# Designing a nanobody against a bacterial NTP pyrophosphohydrolase

The target is a bacterial NTP pyrophosphohydrolase, a type of enzyme that hydrolyses nucleoside triphosphates.

Target sequence: MEENYIKRIRSLVGNEYIMVNATAVVIVNDSGEVLLEKRSDNNLWGLPGGLMELNETIKEAAIREVKEETNLDVCLTRFIGVFSNPFMRWKELDYAKVFTFAFTAKVIGGELKINDHESLEMKYFAYEELPPLHSIDTIEIIEQYYNFNKIMIEGEIYDG

The site centres on a helix bearing hydrophobic Ile136 and Ile139 and acidic Glu140 and Glu143. Around it lie a strand carrying Ser84 and loops carrying Pro86, Phe87, Pro131, Pro132, Phe148, Glu154 and Gly155.

The binder is a 123-residue nanobody, whose three variable loops are CDR1, CDR2 and CDR3.

Starting nanobody sequence: QVQLVESGGGLVQAGGSLRLSCAASGSDISNYYTGWYRQAPGKERELVAAITLYGLKLYADSVKGRFTISRDNAKNTVYLQMNSLKPEDTAVYYCNFVPRYGRGYPEENYPYWGKGTPVTVSS

The two are predicted to dock like this:
């Protein structure tokens, strides 16, 4: 069993407020609908993605998380931006500021299916019919994809 | 600092309507993601509706088509119009305001919650 980075850090620092990095991936079908997964921990929907590990690049983490959660093989096509969630609060034991690197991707193989116990359901949704989303950063990533065509950094368009 | 005052709850017969209000003071509601949650006895608090900073409205499946979230920036107030109410809608309803992007430590970035307004739908 590979020991994940967050578990190791928590064993060292306990409940101290820490910063962590994550990835999220926007995958759309031919109709422009976005792939979401229903989370088992709160029954709210999110993008494929998750926390990074030390021994991978950002792009490797994004591709790995999509494969682990959805069984899809993807190539990343565009960088959407960097998004933050100022705290992750789960049962008052986990305080972290999460920075998420978000990408779009194209499916190049695999067959969509639920691959882990953290997802209850996966489905494509039209933008106007989005279900309740689990976090502010997920909302911002999806809104950047549909409403803007420039890199976004924590809610601001980067035109630089 | 930011204070949320909820109103509009009460007892109503099935099929009836209620309009909940959440008036904010201490900050402009346009700087927050806002939502309505509910908690029935013995159940976890669940999201009912939310409105994004760009005006996109999100609804739980159980209320879609019956409830409408809206906001009035001039009155600094968020509303939940609840139509065709059912006994299963009985709960304490809470509004919350979530900061867009946080600075400082976690306690400075927690969502602001109202005290809740009870809604009872009788059959």
């Amino acid at each position: 069993m590979e020991e994940n980075y967050i578990k190791r850090i928590r064993s060292l620092v306990g409940n101290e407020y820490i910063m962590v990095n994550a990835t999220a991936v926007v995958i759309v079908n031919d109709s422009g609908e976005v792939l979401l997964e229903k989370r088992s921990d709160n029954n709210l929907w999110g993008l494929p993605g998750g926390l990074m590990e030390l021994n991978e690049t950002i792009k490797e983490a994004a591709i790995r998380e999509v494969k682990e959660e959805t069984n899809l093989d993807v190539c990343l096509t565009r960088f959407i931006g960097v998004f933050s969630n100022p705290f992750m609060r789960w049962k008052e034991l986990d305080y972290a500021k999460v920075f998420t690197f978000a990408f779009t991707a194209k499916v190049i193989g695999g067959e969509l299916k639920i691959n882990d116990h953290e997802s209850l359901e996966m489905k494509y949704f039209a933008y106007e019919e989005l279900p309740p989303l689990h976090s502010i950063d997920t909302i911002e990533i999806i809104e950047q994809y549909y409403n803007f065509n420039k890199i976004m950094i924590e809610g601001e368009i980067y035109d630089g | 600092q930011v204070q949320l005052v909820e109103s509009g709850g009460g007892l109503v017969q099935a099929g009836g309507s209620l309009r909940l209000s959440c008036a904010a003071s201490g900050s402009d509601i346009s700087n927050y993601y806002t939502g309505w949650y509910r908690q029935a006895p013995g159940k976890e608090r669940e999201l009912v509706a939310a409105i994004t900073l760009y005006g996109l409205k999100l609804y739980a499946d159980s209320v879609k088509g019956r409830f409408t979230i809206s906001r009035d920036n001039a009155k600094n107030t968020v509303y939940l119009q609840m139509n065709s109410l059912k006994p299963e809608d009985t709960a304490v309803y809470y509004c919350n305001f979530v900061p867009r992007y946080g600075r400082g430590y976690p306690e400075e970035n927690y969502p602001y919650w109202g005290k809740g307004t009870p809604v009872t739908v009788s059959s």

Numbering runs sequentially along each chain, without an antibody numbering scheme. All structures here are computer models, and their binding effects are predicted rather than measured. Each design makes substitutions in the current lead, the best nanobody so far, and is compared with it.

## Design 1: Y54N, P99D and Y105K

From what the model says, Y54N, P99D and Y105K together likely diminish binding greatly. In the lead, Tyr54 of CDR2 rests against the target's Glu143 and Phe148. In CDR3, Tyr105 meets the target's Tyr17, while Pro99 has no lasting contact. The variant cannot be placed reliably, so its contacts are unknown. Removing aromatic surface and a loop-stiffening proline could both matter.

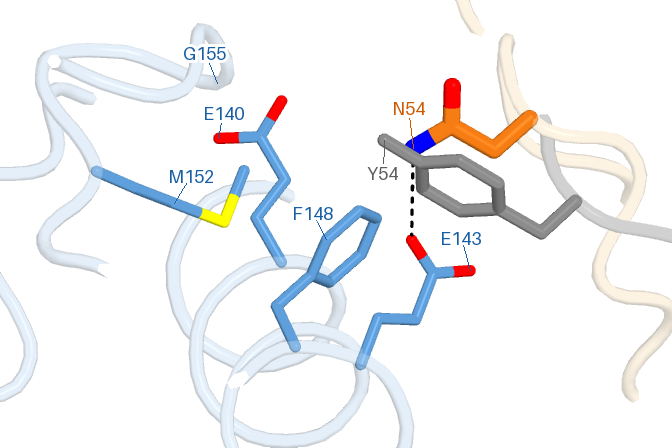
Y54N near the target's Glu143 and Phe148, with the old side chain gray, the new one orange and target residues blue. These views use one predicted model apiece and draw its polar contacts as dashes; the description keeps to bonds found in a majority of the models.

## Design 2: G104W and Y105W

Should G104W and Y105W be adopted, the target is predicted to be held more weakly. The lead's Gly104 only grazes the target's Tyr17, against which its Tyr105 lies. No dependable complex emerges with the tryptophans. Adjacent indole rings may crowd CDR3, or the loop may need glycine's flexibility.

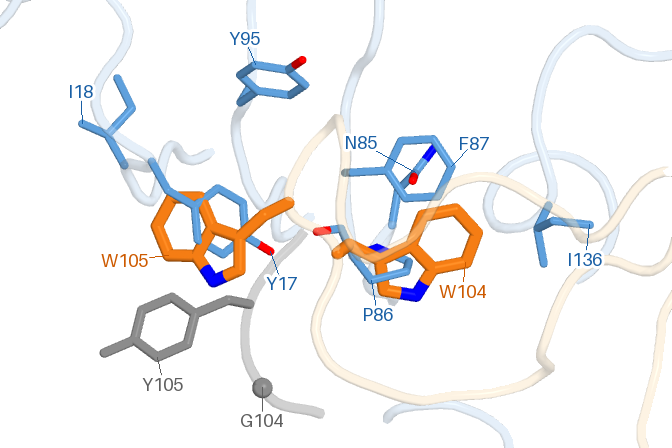
G104W and Y105W overlaid on the earlier pose, near the target's Tyr17, Pro86 and Phe87.

## Design 3: L56S, L58I and R100Y

With L56S, L58I and R100Y included, the binder is expected to underperform the current lead by a wide margin. In the lead's CDR2, Leu56 touches the target's Tyr127, and Leu58 its Leu130 and Pro132. Arg100 of CDR3 forms a salt bridge with the target's Glu140 and a hydrogen bond to its Gly155 backbone. The new binding mode is uncertain, but tyrosine cannot supply arginine's charge, and serine offers little hydrophobic surface.

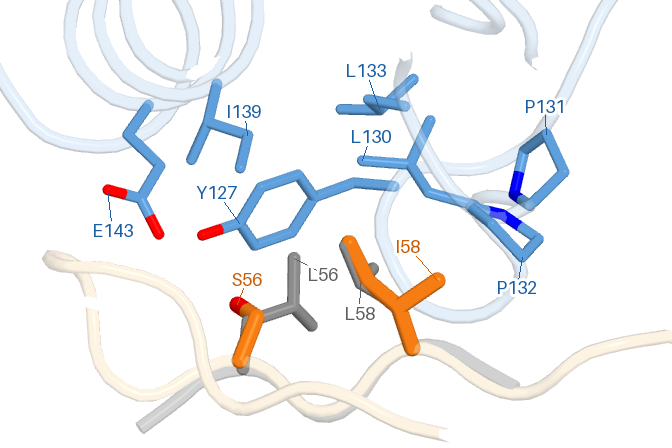
L58I and L56S overlaid on the earlier pose, near the target's Tyr127, Leu130 and Pro132.

## Design 4: Y54N and K57L

Following Y54N and K57L, the modelled complex is far less stable, and its geometry is unresolved. Asparagine offers less surface to the target's Glu143 and Phe148 than the binder's Tyr54 does. The neighbouring Lys57 makes no regular contact, so leucine there may simply expose hydrophobic surface. The two effects cannot be separated.

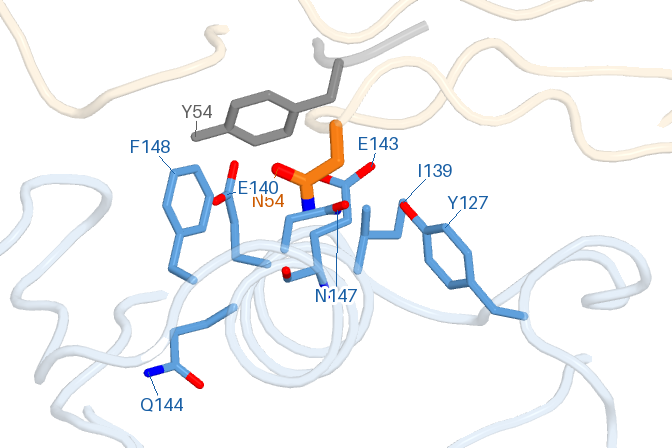
Y54N overlaid on the earlier pose, near the target's Glu143, Asn147 and Phe148.

## Design 5: Y54R, K57L and P106Y

Carrying Y54R, K57L and P106Y, the binder is predicted to bind much worse than the current lead. Arginine at 54 could in principle pair with the target's Glu143, but no trustworthy placement supports this. The lead's Pro106, in CDR3, sits against the target's Tyr17 and Tyr95, where a bulky tyrosine might fit poorly. K57L is again a possible contributor.

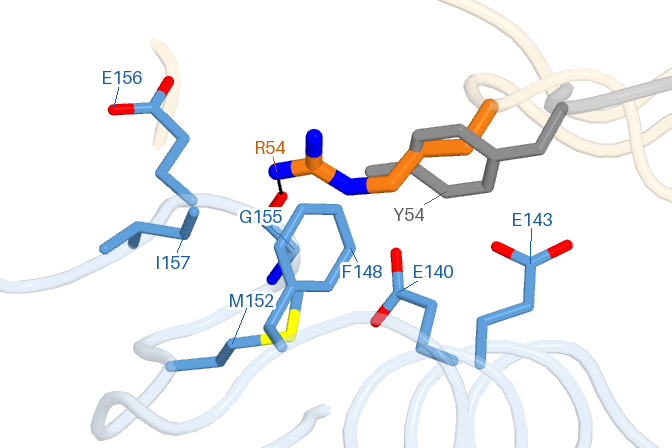
Y54R among the target's Glu140, Glu143 and Phe148.

## Design 6: R100D and Y105D

The model suggests that R100D and Y105D sharply diminish binding. It gives no convincing arrangement, but repulsion is a reasonable inference: aspartate replaces the binder's arginine that pairs with the target's Glu140, close to its Glu154. The binder also gives up the Tyr105 ring that meets the target's Tyr17.

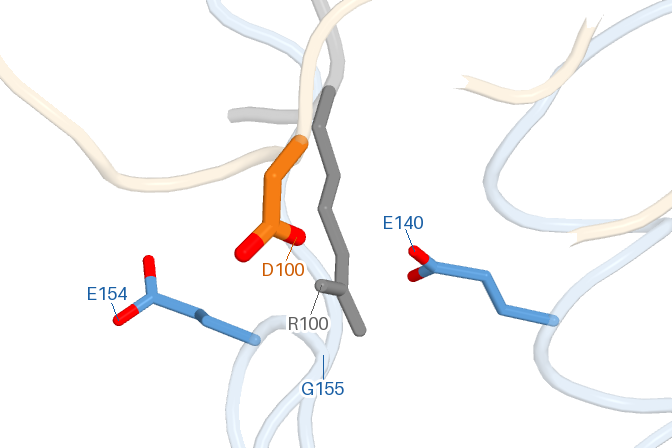
R100D beside the target's Glu140, Glu154 and Gly155.

## Design 7: Y54D, P106Y and P111Q

If Y54D, P106Y and P111Q are adopted, the target is expected to be held far more weakly. Aspartate at 54 would bring negative charge toward the target's Glu143. The CDR3 substitutions replace prolines that touch the target's Tyr17 and Tyr95 (from 106) and Phe87 (from 111). With the complex poorly defined, no single cause can be assigned.

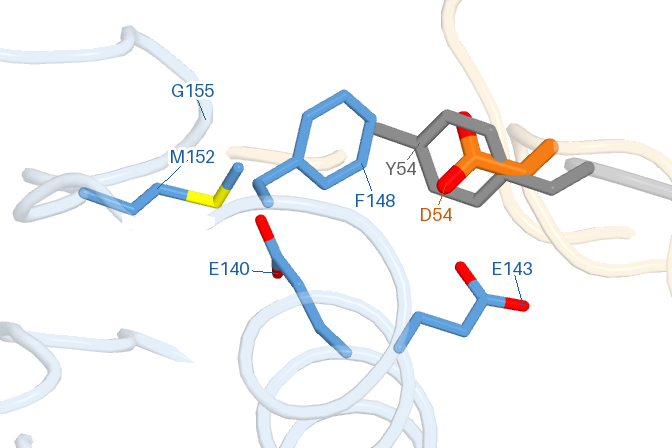
Y54D near the target's Glu140, Glu143 and Phe148.

## Design 8: Y54N, L58I and G102P

As long as Y54N, L58I and G102P are included together, the binder is predicted to outbind the current lead. The binder's Asn54 still touches the target's Glu143 but no longer reaches Phe148. Its branched Ile58 lies against the target's Pro131 and Pro132, where leucine met Leu130 and Pro132. In CDR3, Pro102 trades glycine's backbone hydrogen bond to the target's Lys97 for contact with Pro86 and Phe87. The binder's Tyr101 also reaches the target's Ser84, while its Asn109 leaves the target's Pro86.

Y54N and L58I both appear in earlier, poorer designs, so context matters. Proline may help by stiffening CDR3, although it is not tested alone. All three substitutions are carried forward.

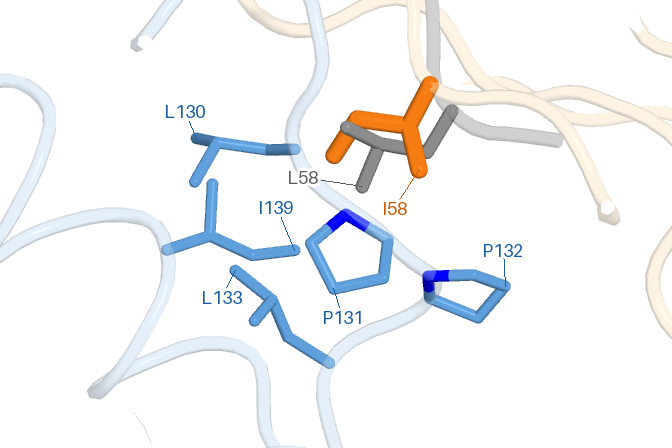
L58I beside the target's Leu130, Pro131 and Pro132.

## Design 9: K57R and P106N

After K57R and P106N, the complex is computed to be less stable. The binder's Arg57 merely brushes the target's Glu128, where lysine had no regular partner. Pro106 in the lead touches the target's Tyr17, Phe87 and Tyr95, and asparagine keeps none of these contacts. Either substitution, or their combination, could be responsible.

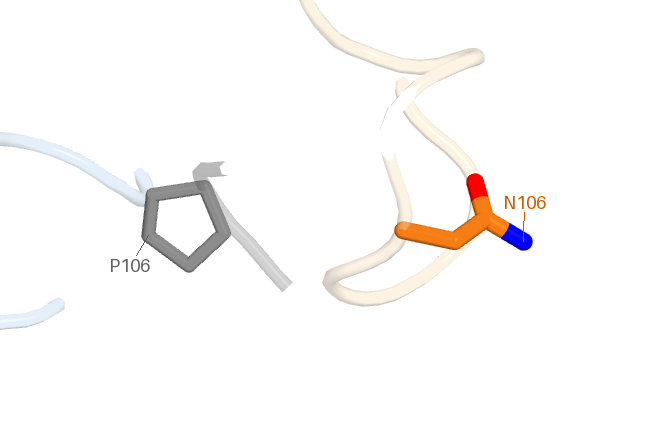
P106N, with the old binder overlaid on the new pose and no target residue near enough to draw.

## Design 10: Y33G, G104P and N109Y

With Y33G, G104P and N109Y, the binder is expected to bind far worse than the current lead, and it finds no well-defined position. The lead's Tyr33, in CDR1, covers the target's Ile136, Ile139 and Glu140 and hydrogen-bonds to that glutamate. Glycine removes the whole side chain, plausibly leaving a gap. The binder's Gly104 and Asn109 contribute little direct contact, but replacing them could reshape CDR3.

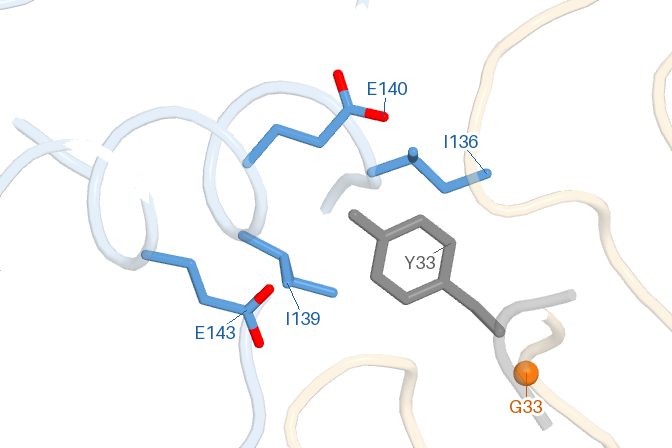
Y33G opposite the target's Ile136, Ile139, Glu140 and Glu143.

## Design 11: N31D and P106N

According to the model, N31D and P106N likely enhance binding. Position 31 of CDR1 has no persistent contact before or after, and Asn106 again gives up proline's contacts with the target's Tyr17, Phe87 and Tyr95, so direct contacts do not explain the gain.

The surrounding interface shifts, however. The binder's Tyr33 moves its hydrogen bond from the target's Glu140 to Glu143. Its Tyr105 gains contact with the target's Pro86, and its Glu107 with Phe87. Meanwhile, the binder's Pro102 leaves the target's Pro86, and its Tyr101 loses a hydrogen bond to the target's Gly155 backbone. Comparison with design 9 suggests that the effect of P106N depends on its companion. Both substitutions join the lead.

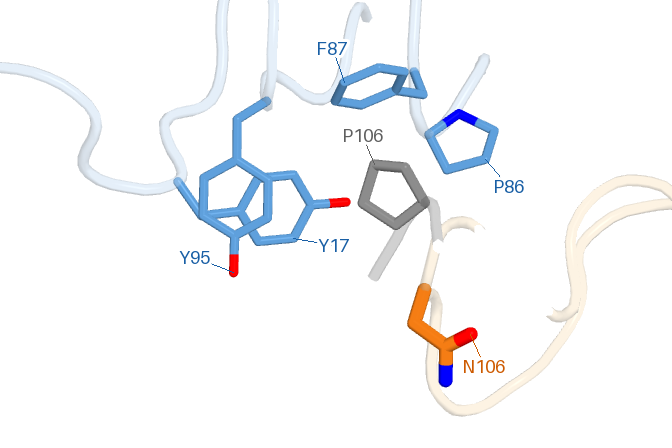
P106N near the target's Tyr17, Pro86, Phe87 and Tyr95.

## Design 12: T52R, Y101F and Y105N

Should T52R, Y101F and Y105N be adopted, the predicted hold on the target is much weaker. The lead's Thr52, in CDR2, fits against the target's Ile139 and hydrogen-bonds to Glu143, in a space that may be too small for arginine. Phenylalanine at 101 lacks the hydroxyl available for bonding to the target's Glu140, and Y105N removes the ring touching its Pro86. The variant's placement is too uncertain to confirm these explanations.

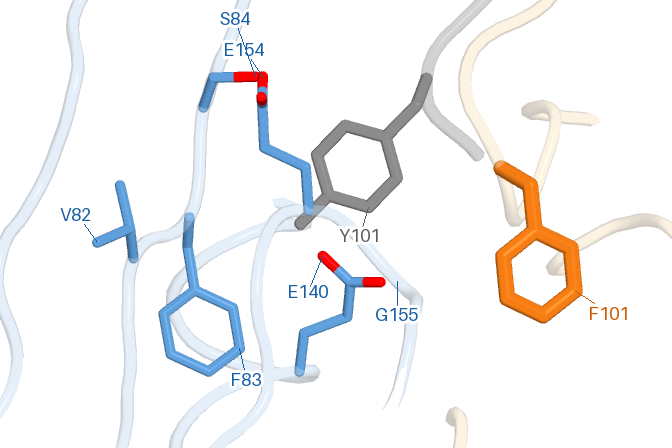
Y101F overlaid on the earlier pose, near the target's Ser84, Glu140 and Glu154.

## Design 13: N54L and P111Q

Provided N54L and P111Q are included, the binder is expected to outbind the current lead. The binder's Leu54 forfeits asparagine's hydrogen bond to the target's Glu143, but stays against that residue and extends to Asn147 and Phe148. Restored hydrophobic packing may outweigh the lost bond. The binder's Ile58 also reaches the target's Ile139, and its Glu107 hydrogen-bonds to the target's Tyr95. Position 111 has no sustained contact with either side chain, though an indirect effect remains possible. Both substitutions are kept.

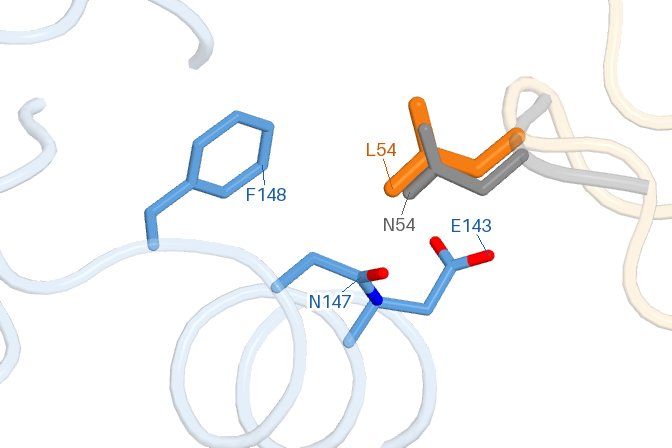
N54L beside the target's Glu143, Asn147 and Phe148.

## Design 14: Y33F and R100N

Following Y33F and R100N, the modelled complex is much less stable and has no reliable geometry. Phenylalanine cannot make the hydrogen bond from the binder's Tyr33 to the target's Glu143. The lead's Arg100 now lies along the target's Ile136, hydrogen-bonds to its Ser84 backbone and retains the Glu140 salt bridge. Short, neutral asparagine probably cannot fill these roles.

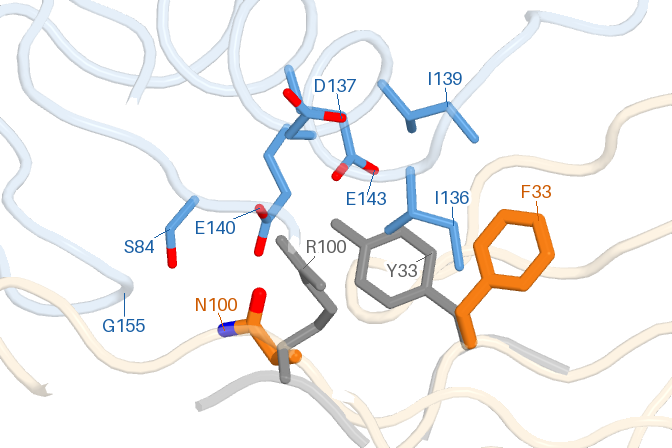
R100N and Y33F overlaid on the earlier pose, near the target's Ser84, Ile136, Glu140 and Glu143.

## Design 15: Y33F and Y101F

Carrying Y33F and Y101F, the binder is predicted to bind far worse than the current lead. Only two hydroxyl groups are removed. The binder's Phe33 still covers the target's Ile136 and Ile139, but loses both Glu140 contact and the Glu143 hydrogen bond. Its Phe101 stays against the target's Glu154 and Gly155, but loses packing and hydrogen bonds with Ser84 and Glu140.

The binder's Arg100 shifts its backbone partner from the target's Ser84 to Gly155 and no longer packs along Ile136 and Glu140. Renewed contact between the binder's Pro102 and the target's Pro86 apparently does not compensate. At least one hydroxyl therefore seems to anchor this polar network.

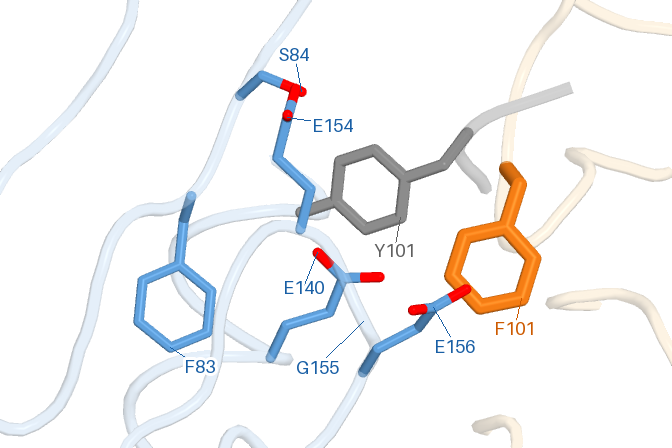
Y101F among the target's Ser84, Glu140, Glu154 and Gly155.

## The resulting nanobody

Design 13 is the best overall, with a confidently modelled interface and much better predicted binding than the start. Relative to that start, it carries N31D, Y54L, L58I, G102P, P106N and P111Q.

Final sequence: QVQLVESGGGLVQAGGSLRLSCAASGSDISDYYTGWYRQAPGKERELVAAITLLGLKIYADSVKGRFTISRDNAKNTVYLQMNSLKPEDTAVYYCNFVPRYPRGYNEENYQYWGKGTPVTVSS

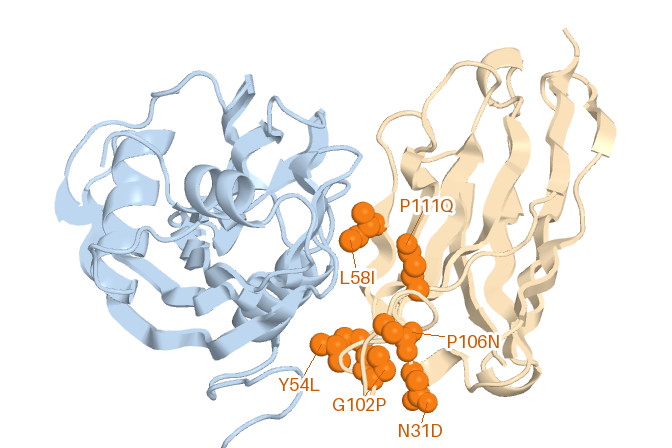
The final complex, with the target pale blue, the binder pale orange and side chains that differ from the start as orange spheres.

## What the target wants from a binder

The predictions favor hydrophobic cover for the target's Ile136 and Ile139, combined with polar partners for its Glu140 and Glu143. On the binder, this means tyrosines at 33 and 101, positively charged arginine at 100 and a small hydrogen-bonding threonine at 52.

Around this core, they favor nonpolar binder surface: leucine at 54 against the target's Phe148, leucine at 56 against its Tyr127, isoleucine at 58 against its Pro131 and Pro132, and tyrosines at 105 and 110 against its Pro86 and Phe87. Binder positions 31, 102, 106 and 111 make no steady contact in the final model, so any benefit there is probably indirect.

The predictions argue against removing the hydroxyls at 33 and 101, replacing Arg100, facing the helix glutamates with aspartate, or adding bulk at 52 or 104. Because every design combines substitutions, these preferences are inferences, and a residue's value can change with its companions.